Designing a helical binder for an archease domain

A surface that mixes carboxylates with exposed nonpolar groups sets a binder two tasks: it must cover the nonpolar patches without leaving nearby charges stripped of water and partners. The archease domain-containing protein from Ignavibacteria offered such a site, built from helices, strands and loops. The starting design was a 79-residue minibinder that faced it with its first two helices.

Target sequence: MSWEYNFLDHTADIAVDIKADTLDELFMASAYSWRDYISDDDNSFSSEKHLLDLSENNLEVLLVSFLSELNFLYQSESWMMDKVNSLIITEKNDSWNLNAEILGQSFNRKEMNLKTEIKAITYHQMEIKEQQGRFSTRIVFDI

Starting binder sequence: MSEAVRNALDALRKVATEGDSDDDFSRQIFQLAARPFMRAARKEGYTAEEVLEMVADVLERAEGFRRDLEEAVEAFARQ

The predicted pose of the binder on its target:
Amino acid sequence: MSWEYNFLDHTADIAVDIKADTLDELFMASAYSWRDYISDDDNSFSSEKHLLDLSENNLEVLLVSFLSELNFLYQSESWMMDKVNSLIITEKNDSWNLNAEILGQSFNRKEMNLKTEIKAITYHQMEIKEQQGRFSTRIVFDI
Amino acid sequence: MSEAVRNALDALRKVATEGDSDDDFSRQIFQLAARPFMRAARKEGYTAEEVLEMVADVLERAEGFRRDLEEAVEAFARQ
Repeated sequence: MSWEYNFLDHTADIAVDIKADTLDELFMASAYSWRDYISDDDNSFSSEKHLLDLSENNLEVLLVSFLSELNFLYQSESWMMDKVNSLIITEKNDSWNLNAEILGQSFNRKEMNLKTEIKAITYHQMEIKEQQGRFSTRIVFDI
Repeated sequence: MSEAVRNALDALRKVATEGDSDDDFSRQIFQLAARPFMRAARKEGYTAEEVLEMVADVLERAEGFRRDLEEAVEAFARQ
């Protein structure tokens, strides 16, 4: 088990490189990179659950769909994910599915000191690669 | 309009401007970018007519995504 992410500088956007041993871990690390960017707070006691069941016909589109759902909950529902409790990526026929349980909590937007918000998750030059049993990708956050 | 709607609309505009409507991946990304905008607009009570007005410039900038955008607005109007 292991995964990692590293933020990179870009002009108007933030890029992050992610490496992991499994697709599940690649997606988890991607979620944690998003979470790390939006807030410095460590809310290890968050207990509110959201269940996600996402399907796309392309793995890169599935990753963006996943991160976009986290970002939507944050921006539009004032609910911030703090932990991925479980996450499973499956492939069937021409479809990719993500099932996840994420933990977080609602927050009061008026009382939060938030970092710069992510406007969107971009798809620019995103490619999930597998080499020698490890997965990697680059994600660009539009800020 | 709220910041959530504005951010989602700006993201949709960017995808439309940078995408290639002849490319299947670009079309999927456009459709995916439309989802958070439509969800945020519905949550905030915009009508289908108001949504169409907000995205009118997307049609002018990226006419190749017209069918995708019209389908999204039609889906918005049905709910």

Nothing was measured in a laboratory: the structures were computed, and each effect was judged from a prediction of the interface. Every variant was made from the best design so far, called the baseline, and compared with it. Substitutions always refer to the binder.

Once Gln28 to Leu and Ile29 to Leu were introduced in helix 2, the design became a weaker binder in the prediction. Gln28 had rested against the target's Val61, and Ile29 against its Tyr123. Leucine might seem suited to both nonpolar partners, but the variant could not be placed reliably, so the cause remained unclear.

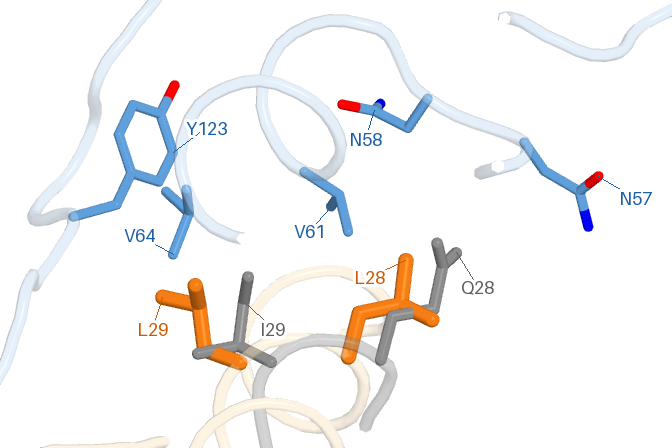
Gln28 to Leu and Ile29 to Leu near target Val61 and Tyr123, with old side chains gray, new ones orange and target residues blue. In every panel, a dashed line is a polar contact in that particular model; some don't hold up in repeat predictions, and the text doesn't count them.

Ile29 to Phe with Arg39 to Lys had essentially no effect on predicted binding. The phenyl ring reached the target's Val61 and Val64 as well as Tyr123, but the binder's Leu32 lost touch with Tyr123, perhaps offsetting the gain. Lys39, like arginine, formed a salt bridge with the target's Glu69 and lay against its Phe72. The baseline was retained.

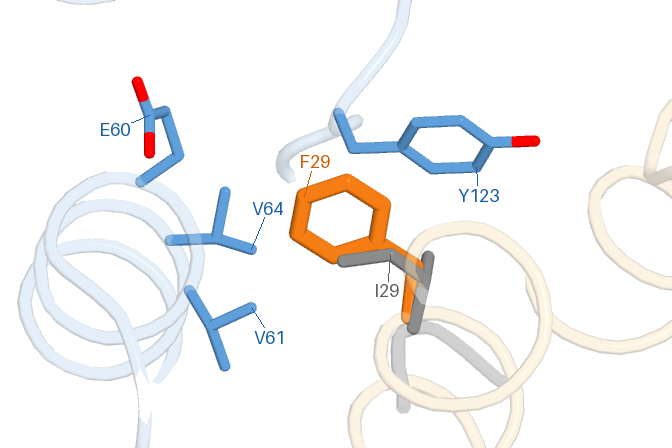
Ile29 to Phe beside target Val61, Val64 and Tyr123.

Introducing Gln28 to Asn and Arg39 to Val greatly decreased the predicted affinity, leaving no dependable model of the complex. Valine could not reproduce the salt bridge to the target's Glu69, and the shorter asparagine may have fallen short of its Val61.

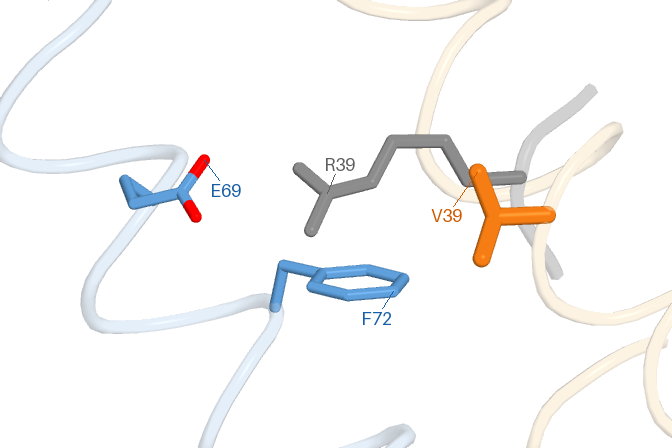
Arg39 to Val beside target Glu69 and Phe72.

With Phe25 to Ser and Leu32 to Asn, the model showed much looser binding and an uncertain placement. Phe25 had covered the target's Asn58, Glu60, Val61 and Tyr123, and Leu32 its Val64, Ser65 and Tyr123. Smaller polar side chains presumably gave up much of this hydrophobic burial.

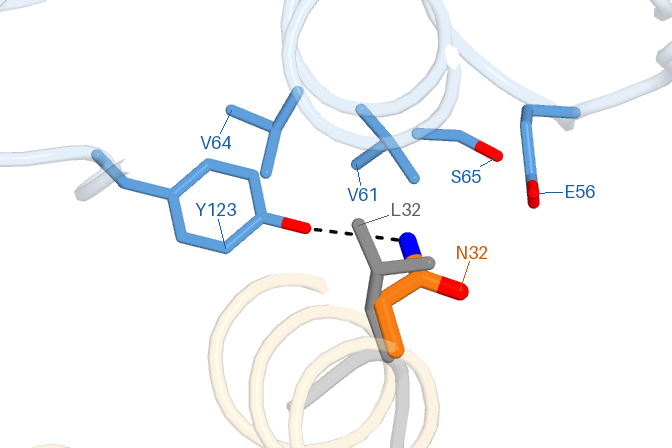
Leu32 to Asn near target Val64, Ser65 and Tyr123.

The variant carrying Asn7 to Tyr and Phe25 to Ala was judged far worse than the baseline in computed binding. Asn7, in helix 1, had lain against the target's Lys119. Crowding there or loss of the Phe25 ring could have been responsible, but no trustworthy structure emerged to distinguish them.

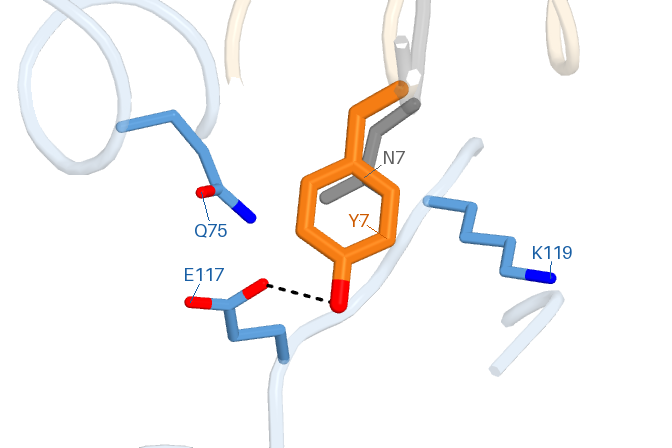
Asn7 to Tyr near target Gln75, Glu117 and Lys119.

Asp10 to Arg, Arg39 to Ala and Ala40 to Ser were together predicted to bind far more loosely, in no well-defined orientation. Asp10 had only grazed the target's Lys119, and Ala40 its Phe72 and Ser76. The variant removed the positive partner of the target's Glu69 and may also have introduced repulsion near Lys119.

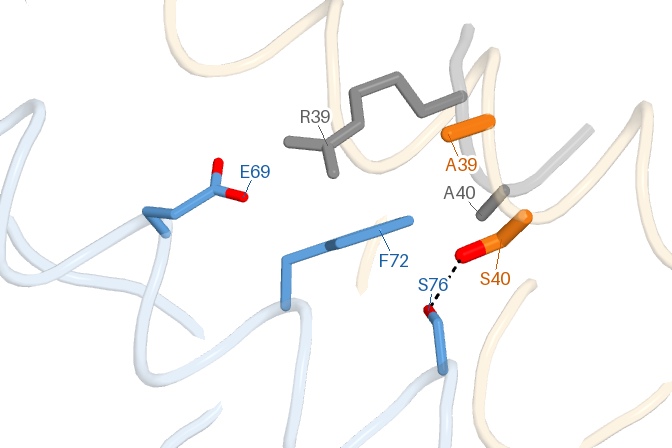
Arg39 to Ala and Ala40 to Ser near target Glu69, Phe72 and Ser76.

Once Arg39 to Lys and Lys43 to Phe were introduced, the design became a much tighter binder in the prediction. Lys39 preserved the contacts of arginine. Phe43 gave up a salt bridge to the target's Glu77 but still lay against that residue and Ser76, and now also met Phe72. Pairing two aromatic rings plausibly repaid the loss of an exposed ion pair, although Phe43 was not tested alone. The binder's Leu32 slipped off the target's Val64. This variant became the baseline.

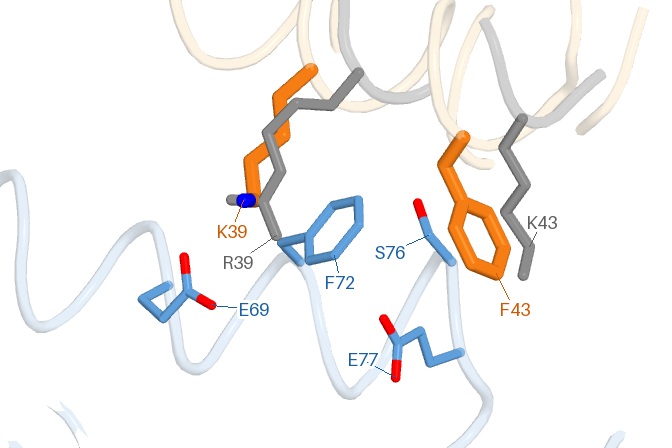
Lys43 to Phe and Arg39 to Lys beside target Glu69, Phe72, Ser76 and Glu77.

Glu3 to Arg, Lys14 to Gly and Leu32 to Phe sharply weakened predicted binding, and the complex could not be modelled with confidence. Reversing Glu3 might have relieved repulsion from the target's Glu117. However, glycine, a poor helix former, removed the salt bridge to its Asp13, and phenylalanine may have been too bulky beside its Val61 and Tyr123.

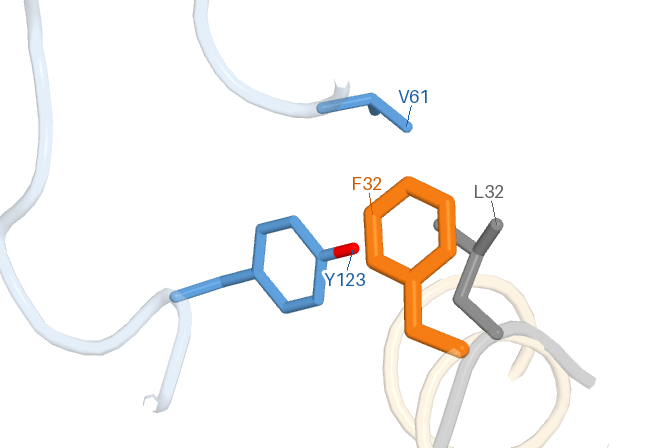
Leu32 to Phe, overlaid on the earlier design's pose, near target Val61 and Tyr123.

Introducing Glu3 to Arg, Ala4 to Leu and Asp10 to Gln into helix 1 greatly decreased the computed affinity and left the placement in doubt. In this baseline Asp10 formed a salt bridge with the target's Lys119, which neutral glutamine could not retain. Leucine may also have needed more room than Ala4 had against the target's Gln75.

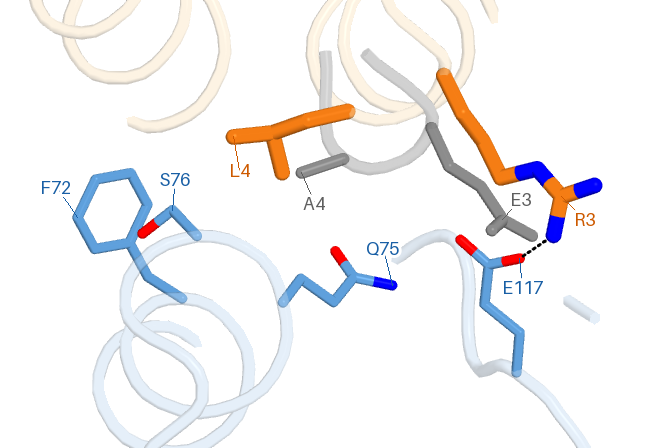
Ala4 to Leu and Glu3 to Arg near target Gln75 and Glu117.

With Ala4 to Gln and Asn7 to Gln, much looser binding was predicted, without a settled arrangement. Ala4 had touched the target's Gln75, while Asn7 hydrogen-bonded to it and lay against Lys119. Both replacements were longer, suggesting limited space along this part of helix 1.

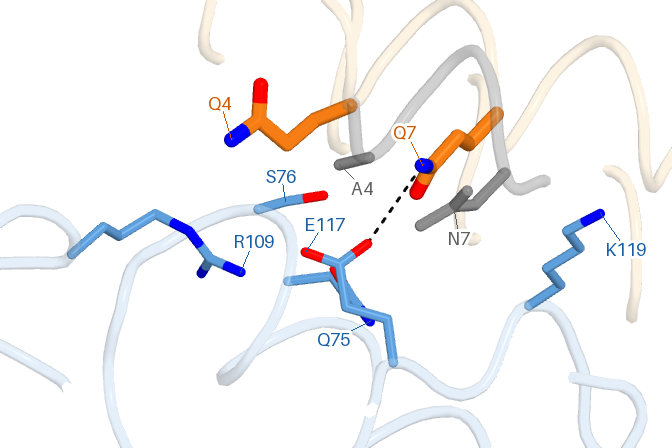
Asn7 to Gln and Ala4 to Gln near target Gln75 and Lys119.

The variant combining Asp10 to Gln, Lys14 to Leu and Lys39 to Leu was rated far worse in predicted binding and yielded no reliable complex. It removed the charges that had paired with the target's Lys119, Asp13 and Glu69, respectively. Those salt bridges probably mattered collectively, though their separate contributions were unresolved.

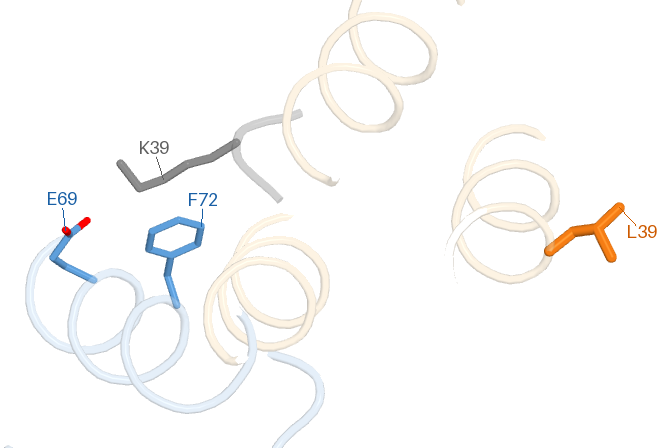
Lys39 to Leu, overlaid on the earlier design's pose, beside target Glu69 and Phe72.

Lys14 to Arg with Gln28 to Glu was expected to bind more tightly than the baseline. Lys14 had paired only with the target's Asp13, whereas Arg14 bridged both Asp13 and Asp142, as its broad guanidinium group is well shaped to do. Position 28 had no lasting contact before or after, making arginine the likelier, though unproven, contributor. Both substitutions were carried forward.

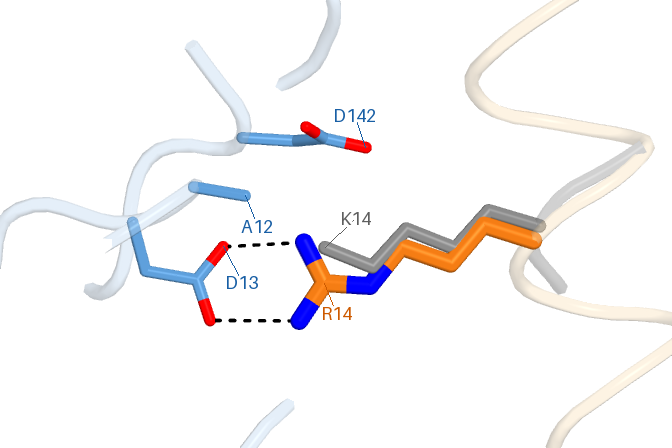
Lys14 to Arg beside target Asp13 and Asp142.

Once Thr17 to Arg and Ser26 to Glu were introduced, the design became a weaker binder in the calculation. Neither position engaged the target consistently in either form, so the contacts did not explain the decline.

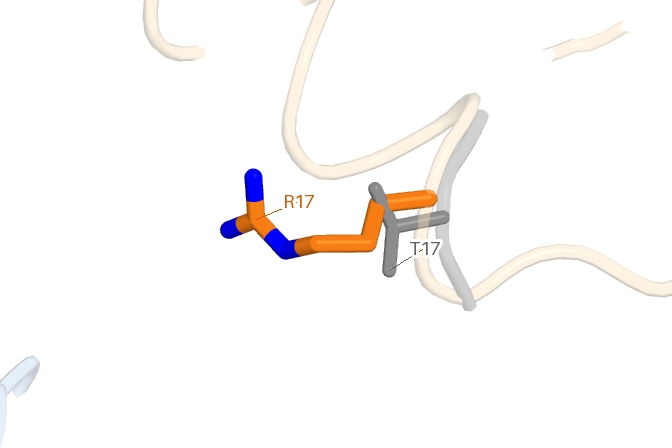
Thr17 to Arg, with no target residue close enough to be drawn.

Phe25 to Leu with Ile29 to Phe greatly weakened predicted binding, leaving the binder's position uncertain. In this baseline Phe25 no longer made a persistent contact, while Ile29 still touched the target's Tyr123. Phe29 had been tolerated earlier, so its effect seemed to depend on the surrounding residues.

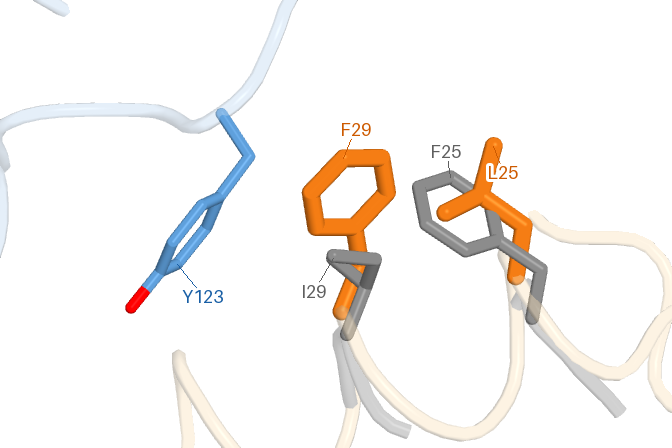
Ile29 to Phe and Phe25 to Leu, overlaid on the earlier design's pose, near target Tyr123.

Introducing Phe25 to Leu, Ile29 to Phe and Pro36 to Asn increased the predicted affinity. Only Asn36 distinguished this variant from the preceding one, so it made the difference in this setting. Proline had scarcely reached the target's Ser68; asparagine hydrogen-bonded to it and, by restoring a backbone NH, may have regularized helix 2.

The binder also shifted. Leu25 met the target's Asn58, and Phe29 spread across its Glu60, Val61, Val64 and Tyr123. The binder's Val15 gained contact with Tyr123, and Leu32 with Val64 and Ser65. In exchange, Ala4 left the target's Gln75, and Asn7 lost hydrogen bonds to Gln75 and Glu117. All three substitutions entered the baseline.

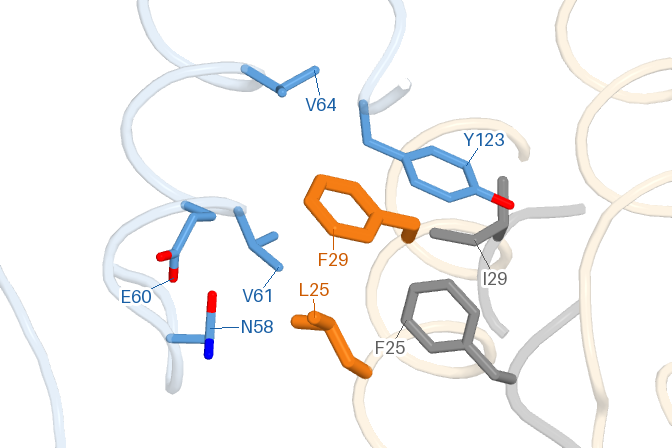
Ile29 to Phe and Phe25 to Leu near target Asn58, Val61, Val64 and Tyr123.

With Leu32 to Ile and Lys39 to Arg, the model showed looser binding. Arg39 kept the contacts of lysine, but Ile32 held only the target's Val61 and Ser65, losing Val64. Branching nearer the backbone may have fitted this patch less well. The binder's Ala4, Asn7 and Glu28 gained contacts, apparently without compensating.

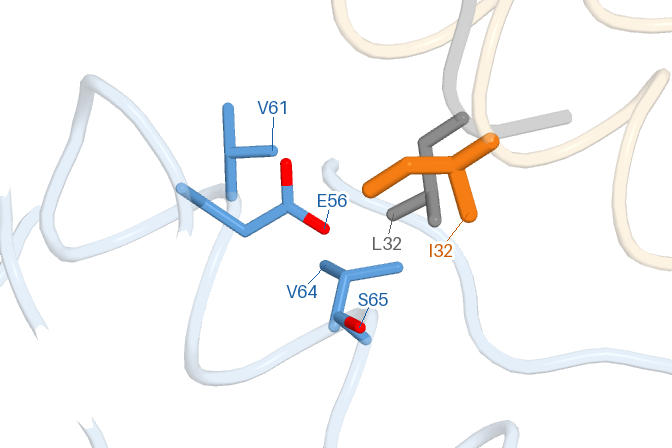
Leu32 to Ile beside target Val61, Val64 and Ser65.

The variant with Glu18 to Tyr, Glu28 to Arg and Lys39 to Glu was judged far worse in computed binding. Glu39 still lay against the target's Phe72 but put a negative charge beside its Glu69, turning attraction into likely repulsion. Tyr18 lost the hydrogen bond to the target's His124, and the binder's Arg14 parted from Asp13. Arg28 settled against the target's Asn57, which glutamate had only brushed.

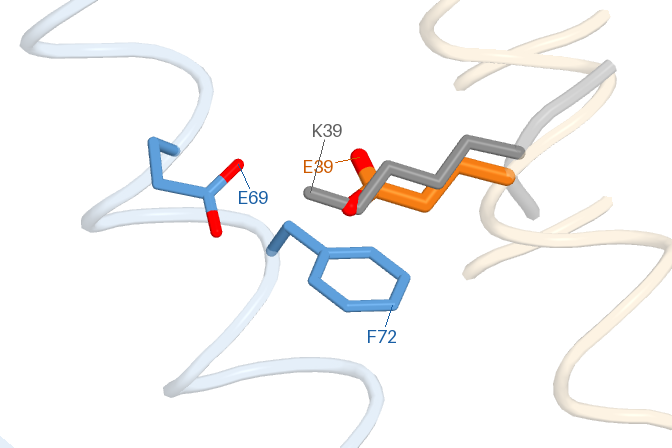
Lys39 to Glu beside target Glu69 and Phe72.

Glu28 to Val, Arg35 to Lys and Asn36 to Gln were together predicted to bind more loosely. Val28 rested on the target's Val61, but Lys35 lost the salt bridge to its Glu56, and Gln36 touched its Ser68 without hydrogen bonding. The binder's Leu25, Phe29 and Leu32 each lost a contact, while Ala4 regained the target's Gln75. Conserving charge or an amide group thus did not conserve the interaction, perhaps because reach mattered too.

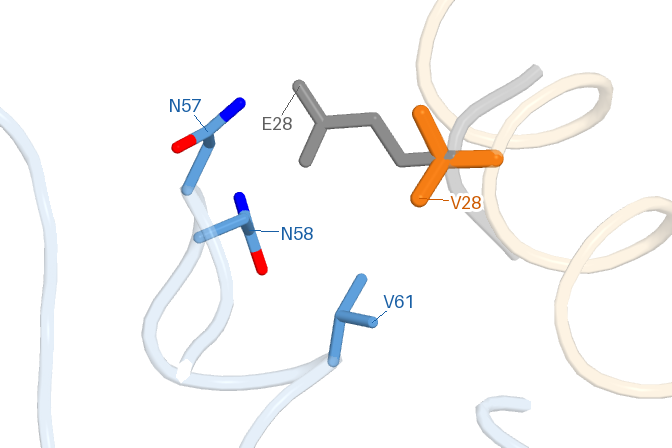
Glu28 to Val near target Asn57, Asn58 and Val61.

Once Arg14 to Tyr, Glu18 to Leu and Leu32 to Met were introduced, the design became a much weaker binder in the prediction. Met32 retained the partners of leucine. Tyr14, however, lost the salt bridges to the target's Asp13 and Asp142 and only skimmed its His124, to which both Arg14 and Glu18 had hydrogen-bonded. Leu18 made no lasting contact, and Asn36 lost its bond to the target's Ser68. Dismantling this polar network was the likely cause.

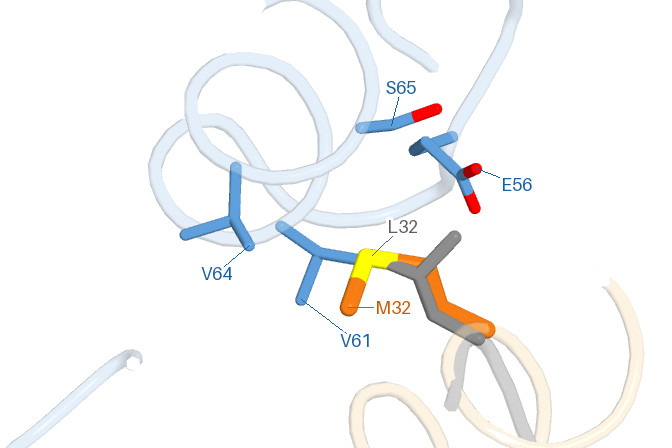
Leu32 to Met beside target Val61, Val64 and Ser65.

The best design overall was therefore the baseline established with Asn36. It carried Arg14, Leu25, Glu28, Phe29, Asn36, Lys39 and Phe43 as substitutions, had a confidently modelled interface, and was predicted to bind far better than the starting design.

Final binder sequence: MSEAVRNALDALRRVATEGDSDDDLSREFFQLAARNFMKAARFEGYTAEEVLEMVADVLERAEGFRRDLEEAVEAFARQ

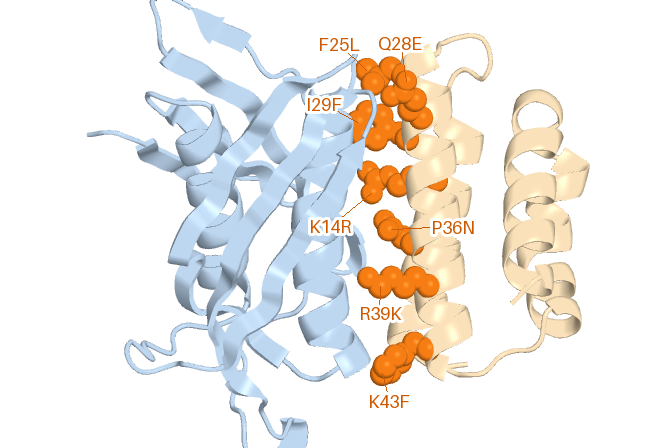
The final complex, with the target pale blue, the binder pale orange and side chains that differ from the start as orange spheres.

For this target, the predictions favored nonpolar packing along helix 2: Phe29 and Leu32 over the target's Val61 and Val64, Phe29 also against its Tyr123, and Phe43 against its Phe72. Leu25 and Phe29 were favored together only when accompanied by Asn36, the hydrogen-bond partner of the target's Ser68. Around this packing, the models preferred positive side chains facing the target's acids, with Arg14 at Asp13 and Asp142, Arg35 at Glu56 and Lys39 at Glu69, while Arg14 and Glu18 held its His124.

They disfavored variants that removed or reversed those charges, enlarged the binder's Ala4 or Asn7, or replaced Leu32. Because substitutions were made in groups, these preferences applied most securely in combination.